Interviewer: The target is Pas23, with this sequence: MPLGTPVDPAFVLGTREHAERLTEGRHAGVQAALQWLAFSHLPEDLQRFSRPFYQTAAELLIEITVDSPELTTALNSLVEAKDWAVRAGIRAKHGRPGPVARPATVVNPPLFEEPGQ

The starting nanobody, numbered sequentially along its chain, is: QVQLQESGGGLVQAGGSLRLSCAAAGRNLEILRAGWFRQAPGKEREFVGTMSFLSGSTYYADSVKGRFIISRDNAKNTVYLQMNSLKPEDTAVYYCAAHIRDLDTGTAGMYWGQGTQVTVSS

Structure prediction before any mutation:
């Protein structure tokens, strides 16, 4: 069989293939959580916000080989944190402080969230 | 308690389309992320695609990319899988899964549907 690539995706952290390999035979909730932590599909500059969460989950799964509701809860908490971190990263890249800027006024609006989306 | 109810499965000819629905039943819920998995007979459950409701990102398995689309209707607490250009190899039981926060308690959990059969024939 010819060697066409230097790296098998199943051994590249953050890919679907890596998540699939690492969770083979595990509970469906564990499999879903790691698939949802995968980040190789994100733009490269956003992958930085997701990578730590995937790394943490992968390390936990190597050390904790018995599935449980507590493990699934921990993994799902990492999924939520990753999604918030990506959202925060997108906000920082686009420079969106608080409410939508008012075009007729040059005022420094609050940098914090305001009610009323 | 929160329940996911799937519908829309069935028999379809190759090249056809189906739309699966996954409705979250319960009060005062916020879907954080939803996704679809499938399992063919004798095979492991396979990831199909997911959508983050927090970041807006979507992610699909290579085998379905460009053919399947996840969408949502927040008013109905419903997540959809539009399946186009169906192939016999898409035949499987399709499961939805969602990470849902209960806004009354502030807690979140993972929920699964019971699965719906999709059969694609030539």
């Amino acid at each position: 069989m010819p060697l066409g690539t230097p790296v098998d995706p199943a051994f590249v952290l953050g890919t679907r293939e890596h998540a699939e390999r690492l969770t083979e035979g595990r509970h469906a909730g564990v499999q879903a959580a790691l698939q949802w932590l995968a980040f190789s599909h994100l733009p490269e500059d956003l992958q930085r916000f997701s990578r730590p969460f995937y790394q943490t989950a992968a390390e936990l799964l190597i050390e904790i080989t018995v599935d449980s509701p507590e493990l699934t809860t921990a993994l799902n908490s990492l999924v939520e944190a990753k999604d918030w971190a990506v959202r925060a990263g997108i906000r920082a890249k686009h420079g969106r402080p608080g409410p939508v800027a008012r075009p007729a006024t040059v005022v420094n609006p609050p940098l914090f969230e305001e009610p009323g989306q | 308690q929160v329940q996911l109810q799937e519908s829309g499965g069935g028999l379809v000819q190759a090249g056809g389309s189906l739309r699966l629905s996954c409705a979250a039943a319960g009060r005062n819920l916020e879907i954080l992320r939803a996704g679809w998995f499938r399992q063919a007979p004798g095979k492991e459950r396979e990831f199909v695609g997911t959508m983050s409701f927090l970041s807006g990102s979507t992610y699909y398995a290579d085998s379905v990319k460009g053919r399947f689309i996840i969408s949502r209707d927040n008013a109905k607490n419903t997540v959809y899988l539009q399946m186009n250009s169906l192939k016999p190899e898409d035949t499987a039981v399709y499961y939805c899964a969602a990470h849902i926060r209960d806004l009354d308690t502030g807690t979140a959990g993972m929920y699964w549907g019971q699965g719906t059969q999709v059969t694609v024939s030539s």

How does it sit?

Designer: Every structure and binding effect here comes from computation rather than measurement. The nanobody lies across a mostly helical surface. Its Arg33, Phe37, Thr50, Ala97 and Met110 surround target Trp36, while CDR2 reaches target Asp83 and CDR3 reaches target Asn76 and Glu80.

Interviewer: The first step puts leucine in place of His99, a CDR3 residue resting on target Asn76. True or false: it is predicted to outperform the start.

Designer: True, and it becomes the current lead. Leucine keeps that contact and adds target Val79, while binder Met110 gains target Ala32 and Ala33. A nonpolar side chain probably suits the valine better.

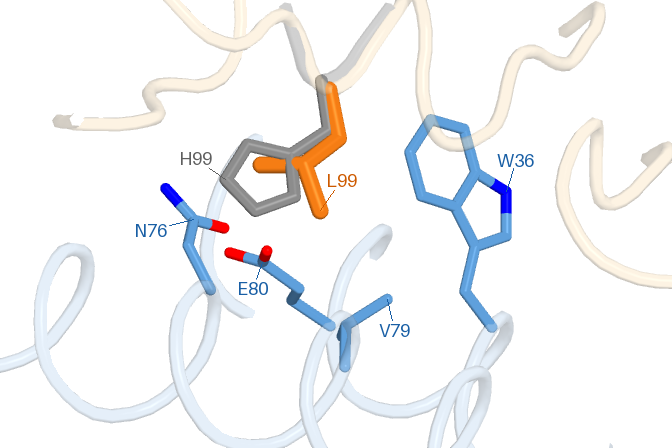
Leucine in place of His99, with the old side chain gray, the new one orange, and target Trp36, Asn76, Val79 and Glu80 blue. Each close-up shows one of several predicted models, with close polar atoms joined by dashes; only those that persist from model to model count as bonds in the text.

Interviewer: Next come tyrosine in place of Arg33 and phenylalanine in place of Met110. Both originals touch target Trp36, and Arg33, in CDR1, forms a salt bridge with target Asp83. Would this mature affinity?

Designer: No, predicted affinity erodes sharply, and no reliable pose emerges. Losing the bridge or crowding the tryptophan could explain it, but the replacements cannot be separated.

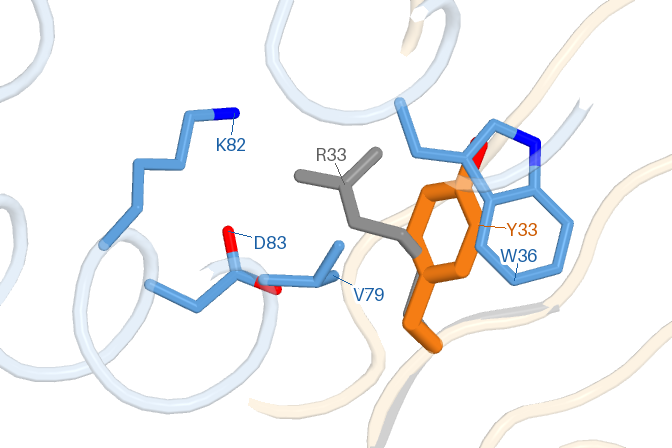
Tyrosine in place of Arg33, overlaid on the lead's pose near target Trp36 and Asp83.

Interviewer: Does binding improve with glutamate in place of Ser55, a CDR2 residue with no steady contact in the current lead?

Designer: Yes, modelled binding improves, and this is carried forward. Glutamate lies against target Asp83, Val86 and Arg87. Its longer reach and the positive arginine nearby may outweigh repulsion from the aspartate.

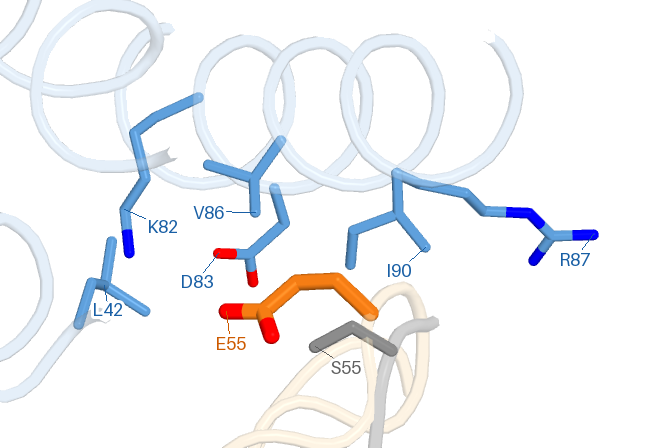
Glutamate in place of Ser55, with target Asp83, Val86 and Arg87.

Interviewer: Take isoleucine in place of Leu54 with phenylalanine in place of Gly109. Leu54, in CDR2, touches target Asp83 and Trp84, with a backbone hydrogen bond to target Arg87. Gly109, in CDR3, grazes target Asn76. Better, worse or equivalent?

Designer: About equivalent in the prediction, so neither is kept. Isoleucine preserves leucine's contacts and also leans on Arg87, while phenylalanine finds no lasting partner.

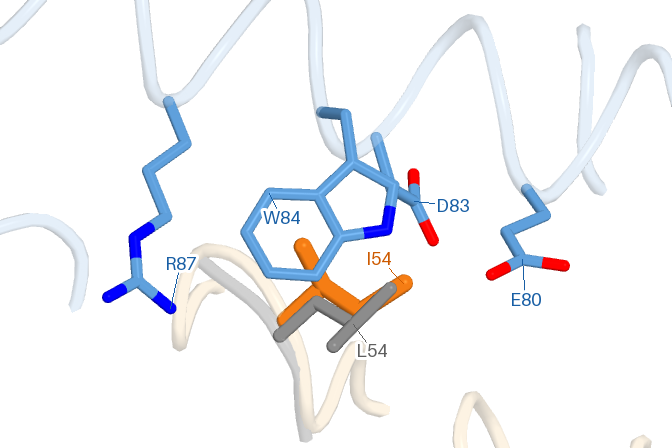
Isoleucine in place of Leu54, with target Asp83, Trp84 and Arg87.

Interviewer: Leu99 now touches target Asn76, Val79 and Glu80. How would proline in its place fare?

Designer: Likely far worse than the current lead, with no dependable pose. Proline has less reach and constrains the backbone, which may distort the base of CDR3.

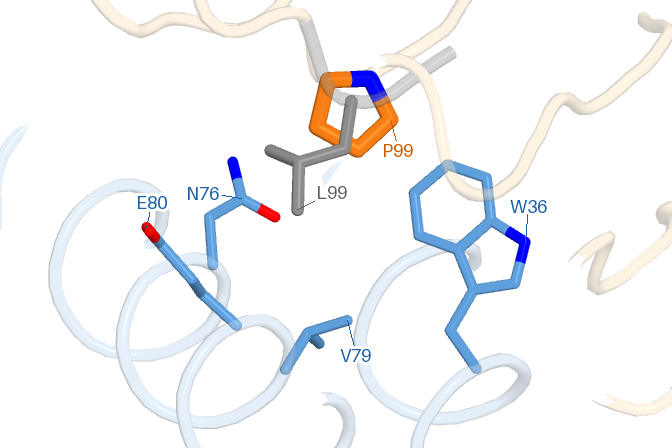
Proline in place of Leu99, with target Asn76, Val79 and Glu80.

Interviewer: Ser52, in CDR2, hydrogen-bonds to target Asp83. Does tyrosine in its place disrupt association?

Designer: Yes, severely, by prediction, and the binding arrangement becomes uncertain. The large ring probably cannot fit where serine presents its hydroxyl.

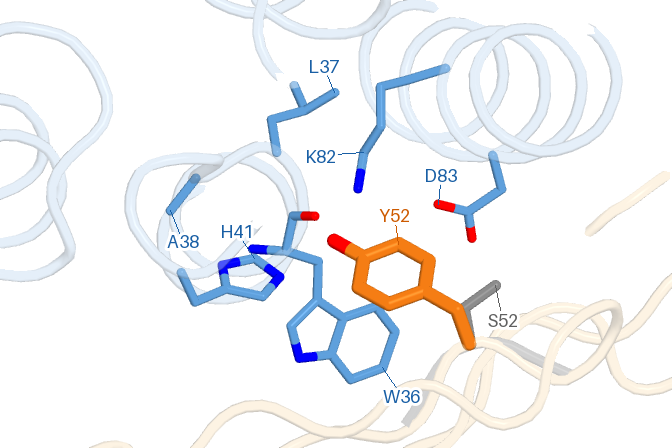
Tyrosine in place of Ser52, overlaid on the lead's pose near target Trp36 and Asp83.

Interviewer: Ala97, in CDR3, sits against target Trp36. True or false: phenylalanine in its place would outperform the current lead.

Designer: False, it is predicted to underperform badly, without a trustworthy pose. Alanine seems to leave room for the tryptophan that another ring would occupy.

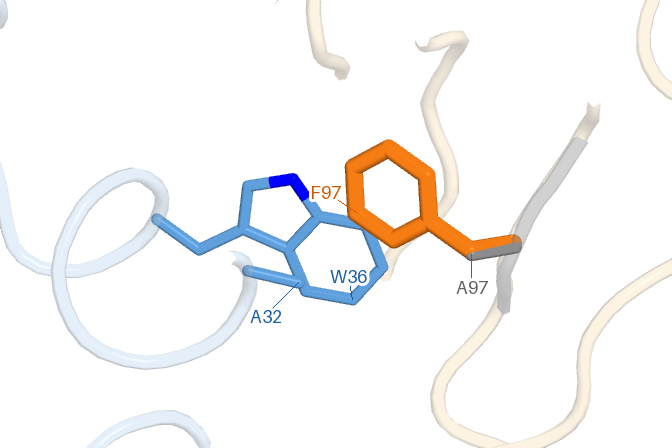
Phenylalanine in place of Ala97, overlaid on the lead's pose near target Ala32 and Trp36.

Interviewer: Would lysine in place of Ser52, the hydrogen-bond partner of target Asp83, mature affinity?

Designer: No, computed affinity falls steeply. Lysine touches Asp83 without the hydrogen bond and brings positive charge near target Arg87. Binder Glu55 gains a salt bridge to that arginine, but binder Leu54 loses its backbone bond there. As with tyrosine, size is a likely problem.

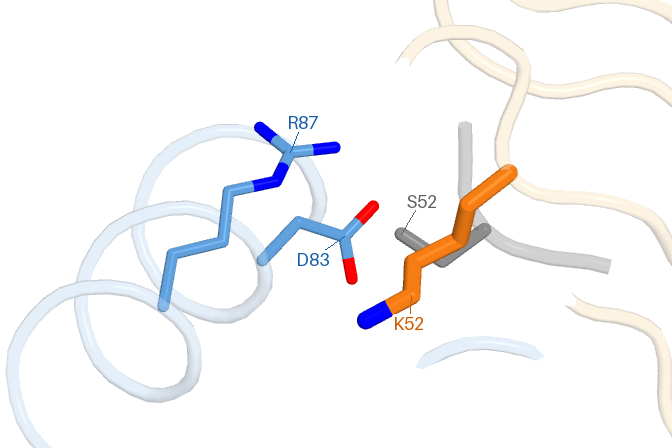
Lysine in place of Ser52, with target Asp83 and Arg87.

Interviewer: Is binding improved by serine in place of Arg33, which touches target Trp36 and bridges to target Asp83 near target Lys82?

Designer: No, predicted binding declines greatly, and no pose is convincing. Arginine's length and charge evidently count for more than any repulsion from the lysine. That would fit the earlier tyrosine variant too.

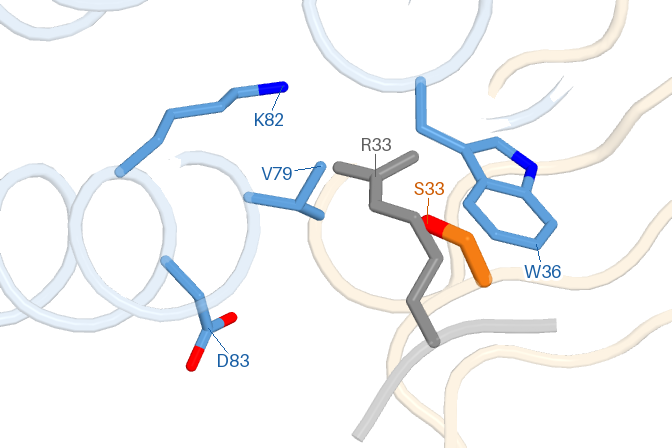
Serine in place of Arg33, with target Trp36, Lys82 and Asp83.

Interviewer: Evaluate arginine in place of Leu54, beside target Asp83, Trp84 and Arg87.

Designer: A much worse binder, as modelled. The local contacts survive, but the pose shifts and binder Thr50 loses its hydrogen bond to target Trp36. Repulsion from Arg87 plausibly contributes.

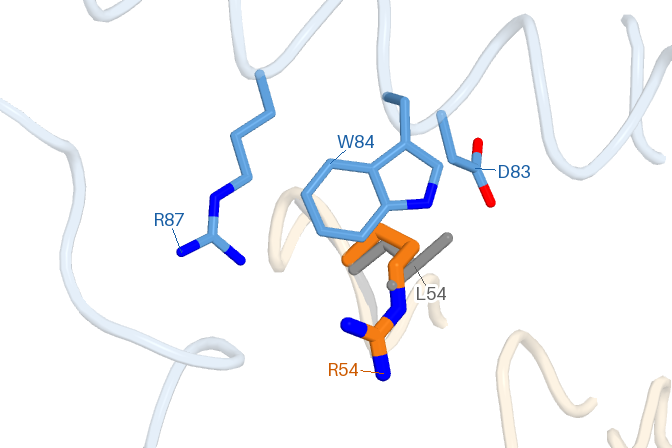
Arginine in place of Leu54, with target Asp83, Trp84 and Arg87.

Interviewer: Arg101, in CDR3, forms a salt bridge with target Glu80. How would serine in its place fare?

Designer: Likely worse. Serine hydrogen-bonds to target Arg102, and binder Glu30 picks up the backbone of target Ala101 and Arg102. These apparently fail to repay the lost charge pair.

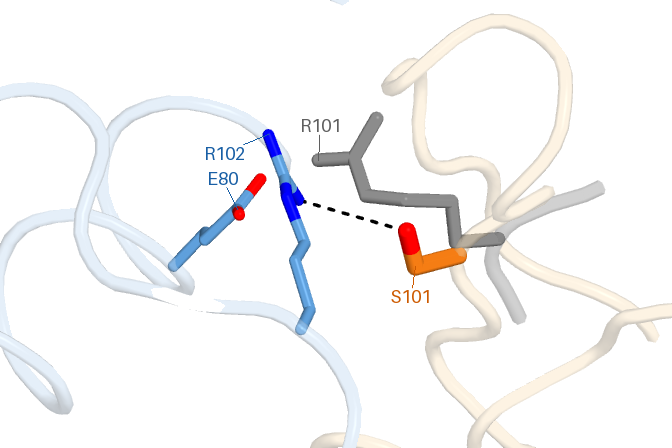
Serine in place of Arg101, with target Glu80 and Arg102.

Interviewer: Gly35, in CDR1, only brushes target Trp36. Does aspartate in its place disrupt association?

Designer: Yes, the predicted loss is large, with no well-defined pose. Glycine probably provides space for the ring, where a buried charge would be costly.

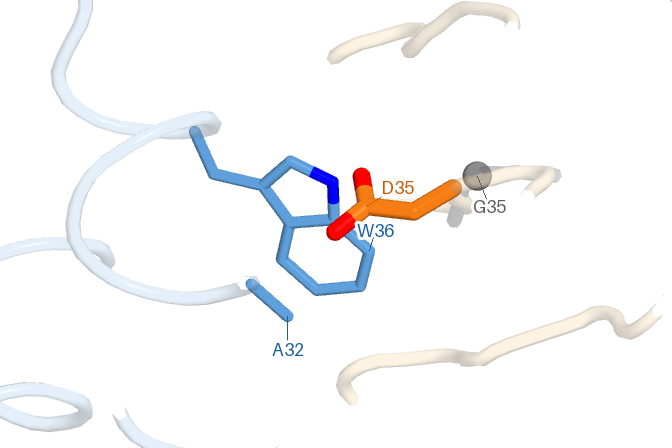
Aspartate in place of Gly35, overlaid on the lead's pose near target Ala32 and Trp36.

Interviewer: Now valine in place of Ala34, a CDR1 residue grazing target Trp36, with alanine in place of Leu54, by target Asp83, Trp84 and Arg87. True or false: this beats the current lead.

Designer: False, it is expected to underperform. Valine still just grazes, while alanine retains only Trp84. The pose moves, with binder Glu55 leaving Arg87 and bridging to target Lys82. Lost packing at 54 may matter, though valine could share the blame.

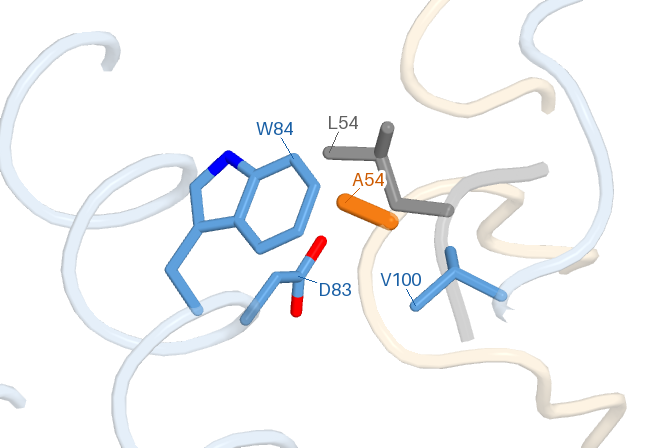
Alanine in place of Leu54, with target Asp83 and Trp84.

Interviewer: Consider arginine in place of Ser57, which in CDR2 skims target His41 and Leu42, with serine in place of Asp104, a CDR3 residue lacking steady contact. Does affinity mature?

Designer: No, it erodes in the prediction. Arginine reaches target Pro43, and the new serine holds nothing steadily. The contacts don't explain the loss or single out either replacement.

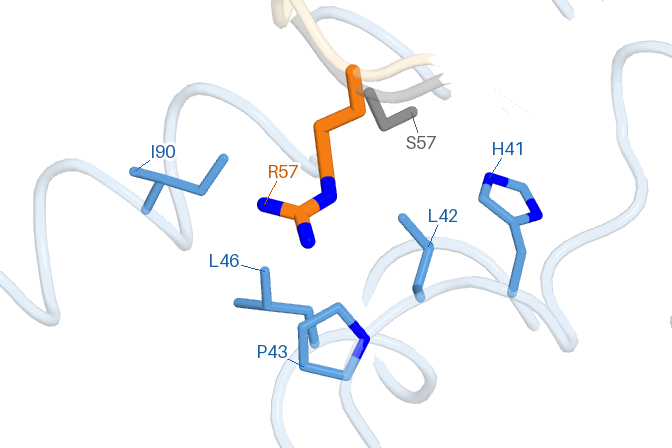
Arginine in place of Ser57, with target His41, Leu42 and Pro43.

Interviewer: Does binding improve with proline in place of that same lightly touching Ser57?

Designer: No, modelled binding drops sharply. Proline meets target Leu42, but the pose shifts and binder Glu55 leaves target Asp83 and Val86. CDR2 may depend on a local shape that serine allows.

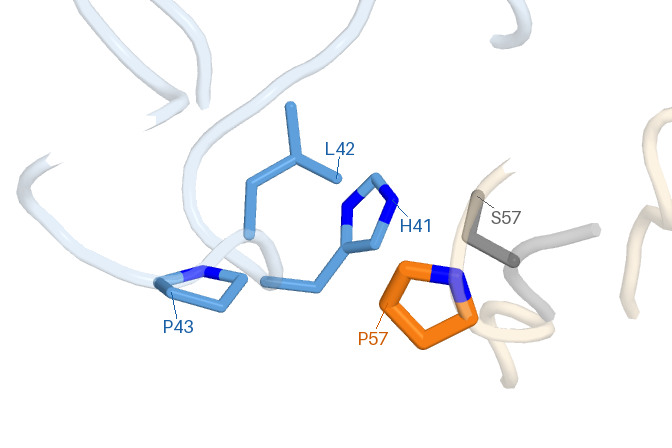
Proline in place of Ser57, with target His41, Leu42 and Pro43.

Interviewer: Evaluate tyrosine in place of Leu54, again at target Asp83, Trp84 and Arg87.

Designer: A far worse binder, by prediction. The ring touches Trp84 and Arg87, but the nanobody moves, and its Thr50 and Ser52 lose their hydrogen bonds to the target. Taken together, the variants suggest a site for a medium, branched, nonpolar residue.

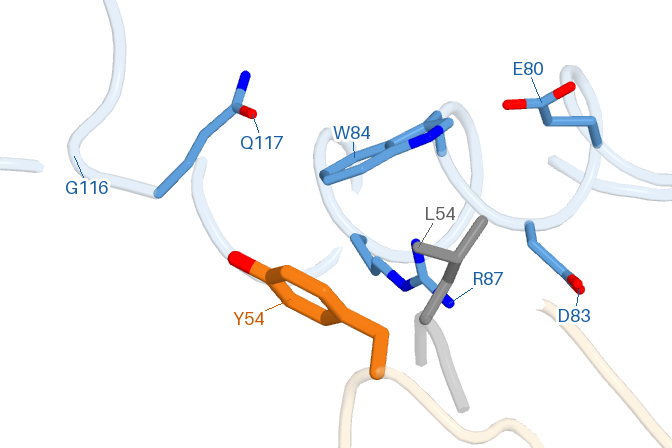
Tyrosine in place of Leu54, with target Asp83, Trp84 and Arg87.

Interviewer: How would isoleucine in place of that Leu54 fare alongside serine in place of Tyr59, a CDR2 residue lying on target Arg16 and His41?

Designer: Likely better, and both enter the current lead. Isoleucine keeps leucine's contacts. Serine hydrogen-bonds to Arg16 and still touches His41, while binder Asp62 no longer sits near the like-charged target Glu17. The earlier tie involving isoleucine hints that serine helps, but neither is tested alone.

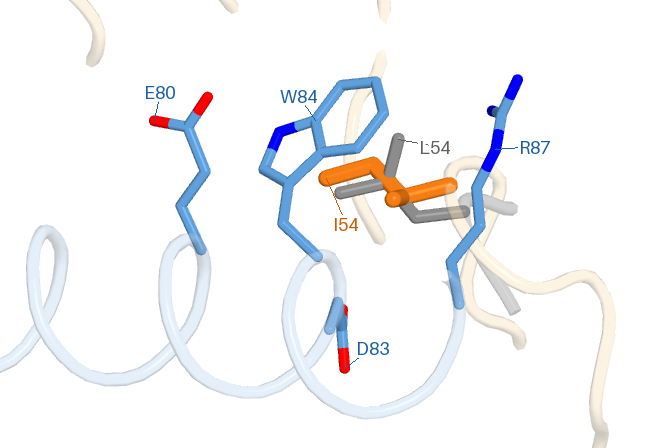
Isoleucine in place of Leu54, with target Glu80, Asp83, Trp84 and Arg87.

Interviewer: Thr50, in CDR2, both touches and hydrogen-bonds to target Trp36. Does asparagine in its place disrupt association?

Designer: Yes, predicted association weakens. Asparagine keeps the contact but loses the hydrogen bond, presumably because its amide cannot match the position of threonine's hydroxyl.

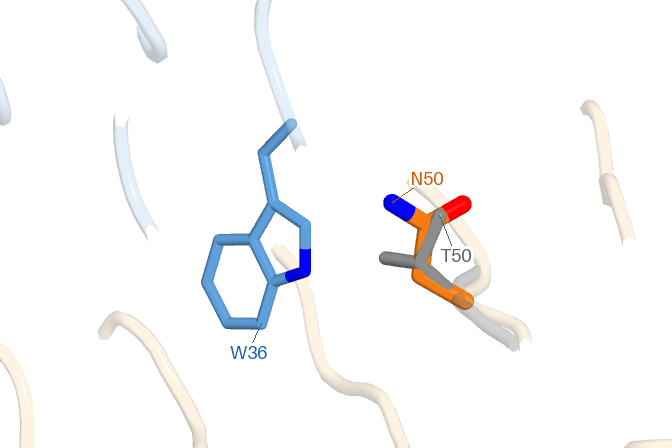
Asparagine in place of Thr50, with target Trp36.

Interviewer: Which design is best overall?

Designer: The one carrying Ile54, Glu55, Ser59 and Leu99. It is predicted to bind far better than the start, with a confidently modelled interface. Its sequence is: QVQLQESGGGLVQAGGSLRLSCAAAGRNLEILRAGWFRQAPGKEREFVGTMSFIEGSTSYADSVKGRFIISRDNAKNTVYLQMNSLKPEDTAVYYCAALIRDLDTGTAGMYWGQGTQVTVSS

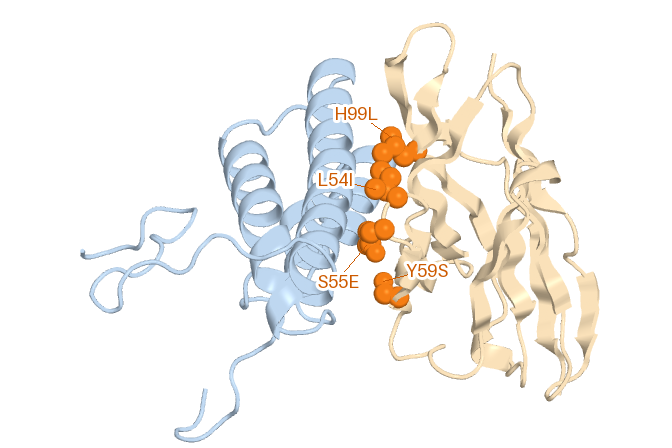
The final complex, with the target pale blue, the binder pale orange and side chains differing from the start as orange spheres.

Interviewer: What does this target want from a binder?

Designer: The predictions favor a close fit around target Trp36, with binder Gly35 and Ala97 leaving room, Thr50 supplying a hydrogen bond, and Phe37 and Met110 lying alongside. They favor meeting the target's acids, Asp83 with binder Arg33 and Ser52, and Glu80 with binder Arg101. Elsewhere on the binder, they prefer leucine at 99, leucine or isoleucine at 54, glutamate at 55 and, less certainly, serine at 59. They argue against bulk at 52 or 97, charge at 35, arginine or tyrosine at 54, proline at 57 or 99, and giving up either arginine's salt bridge.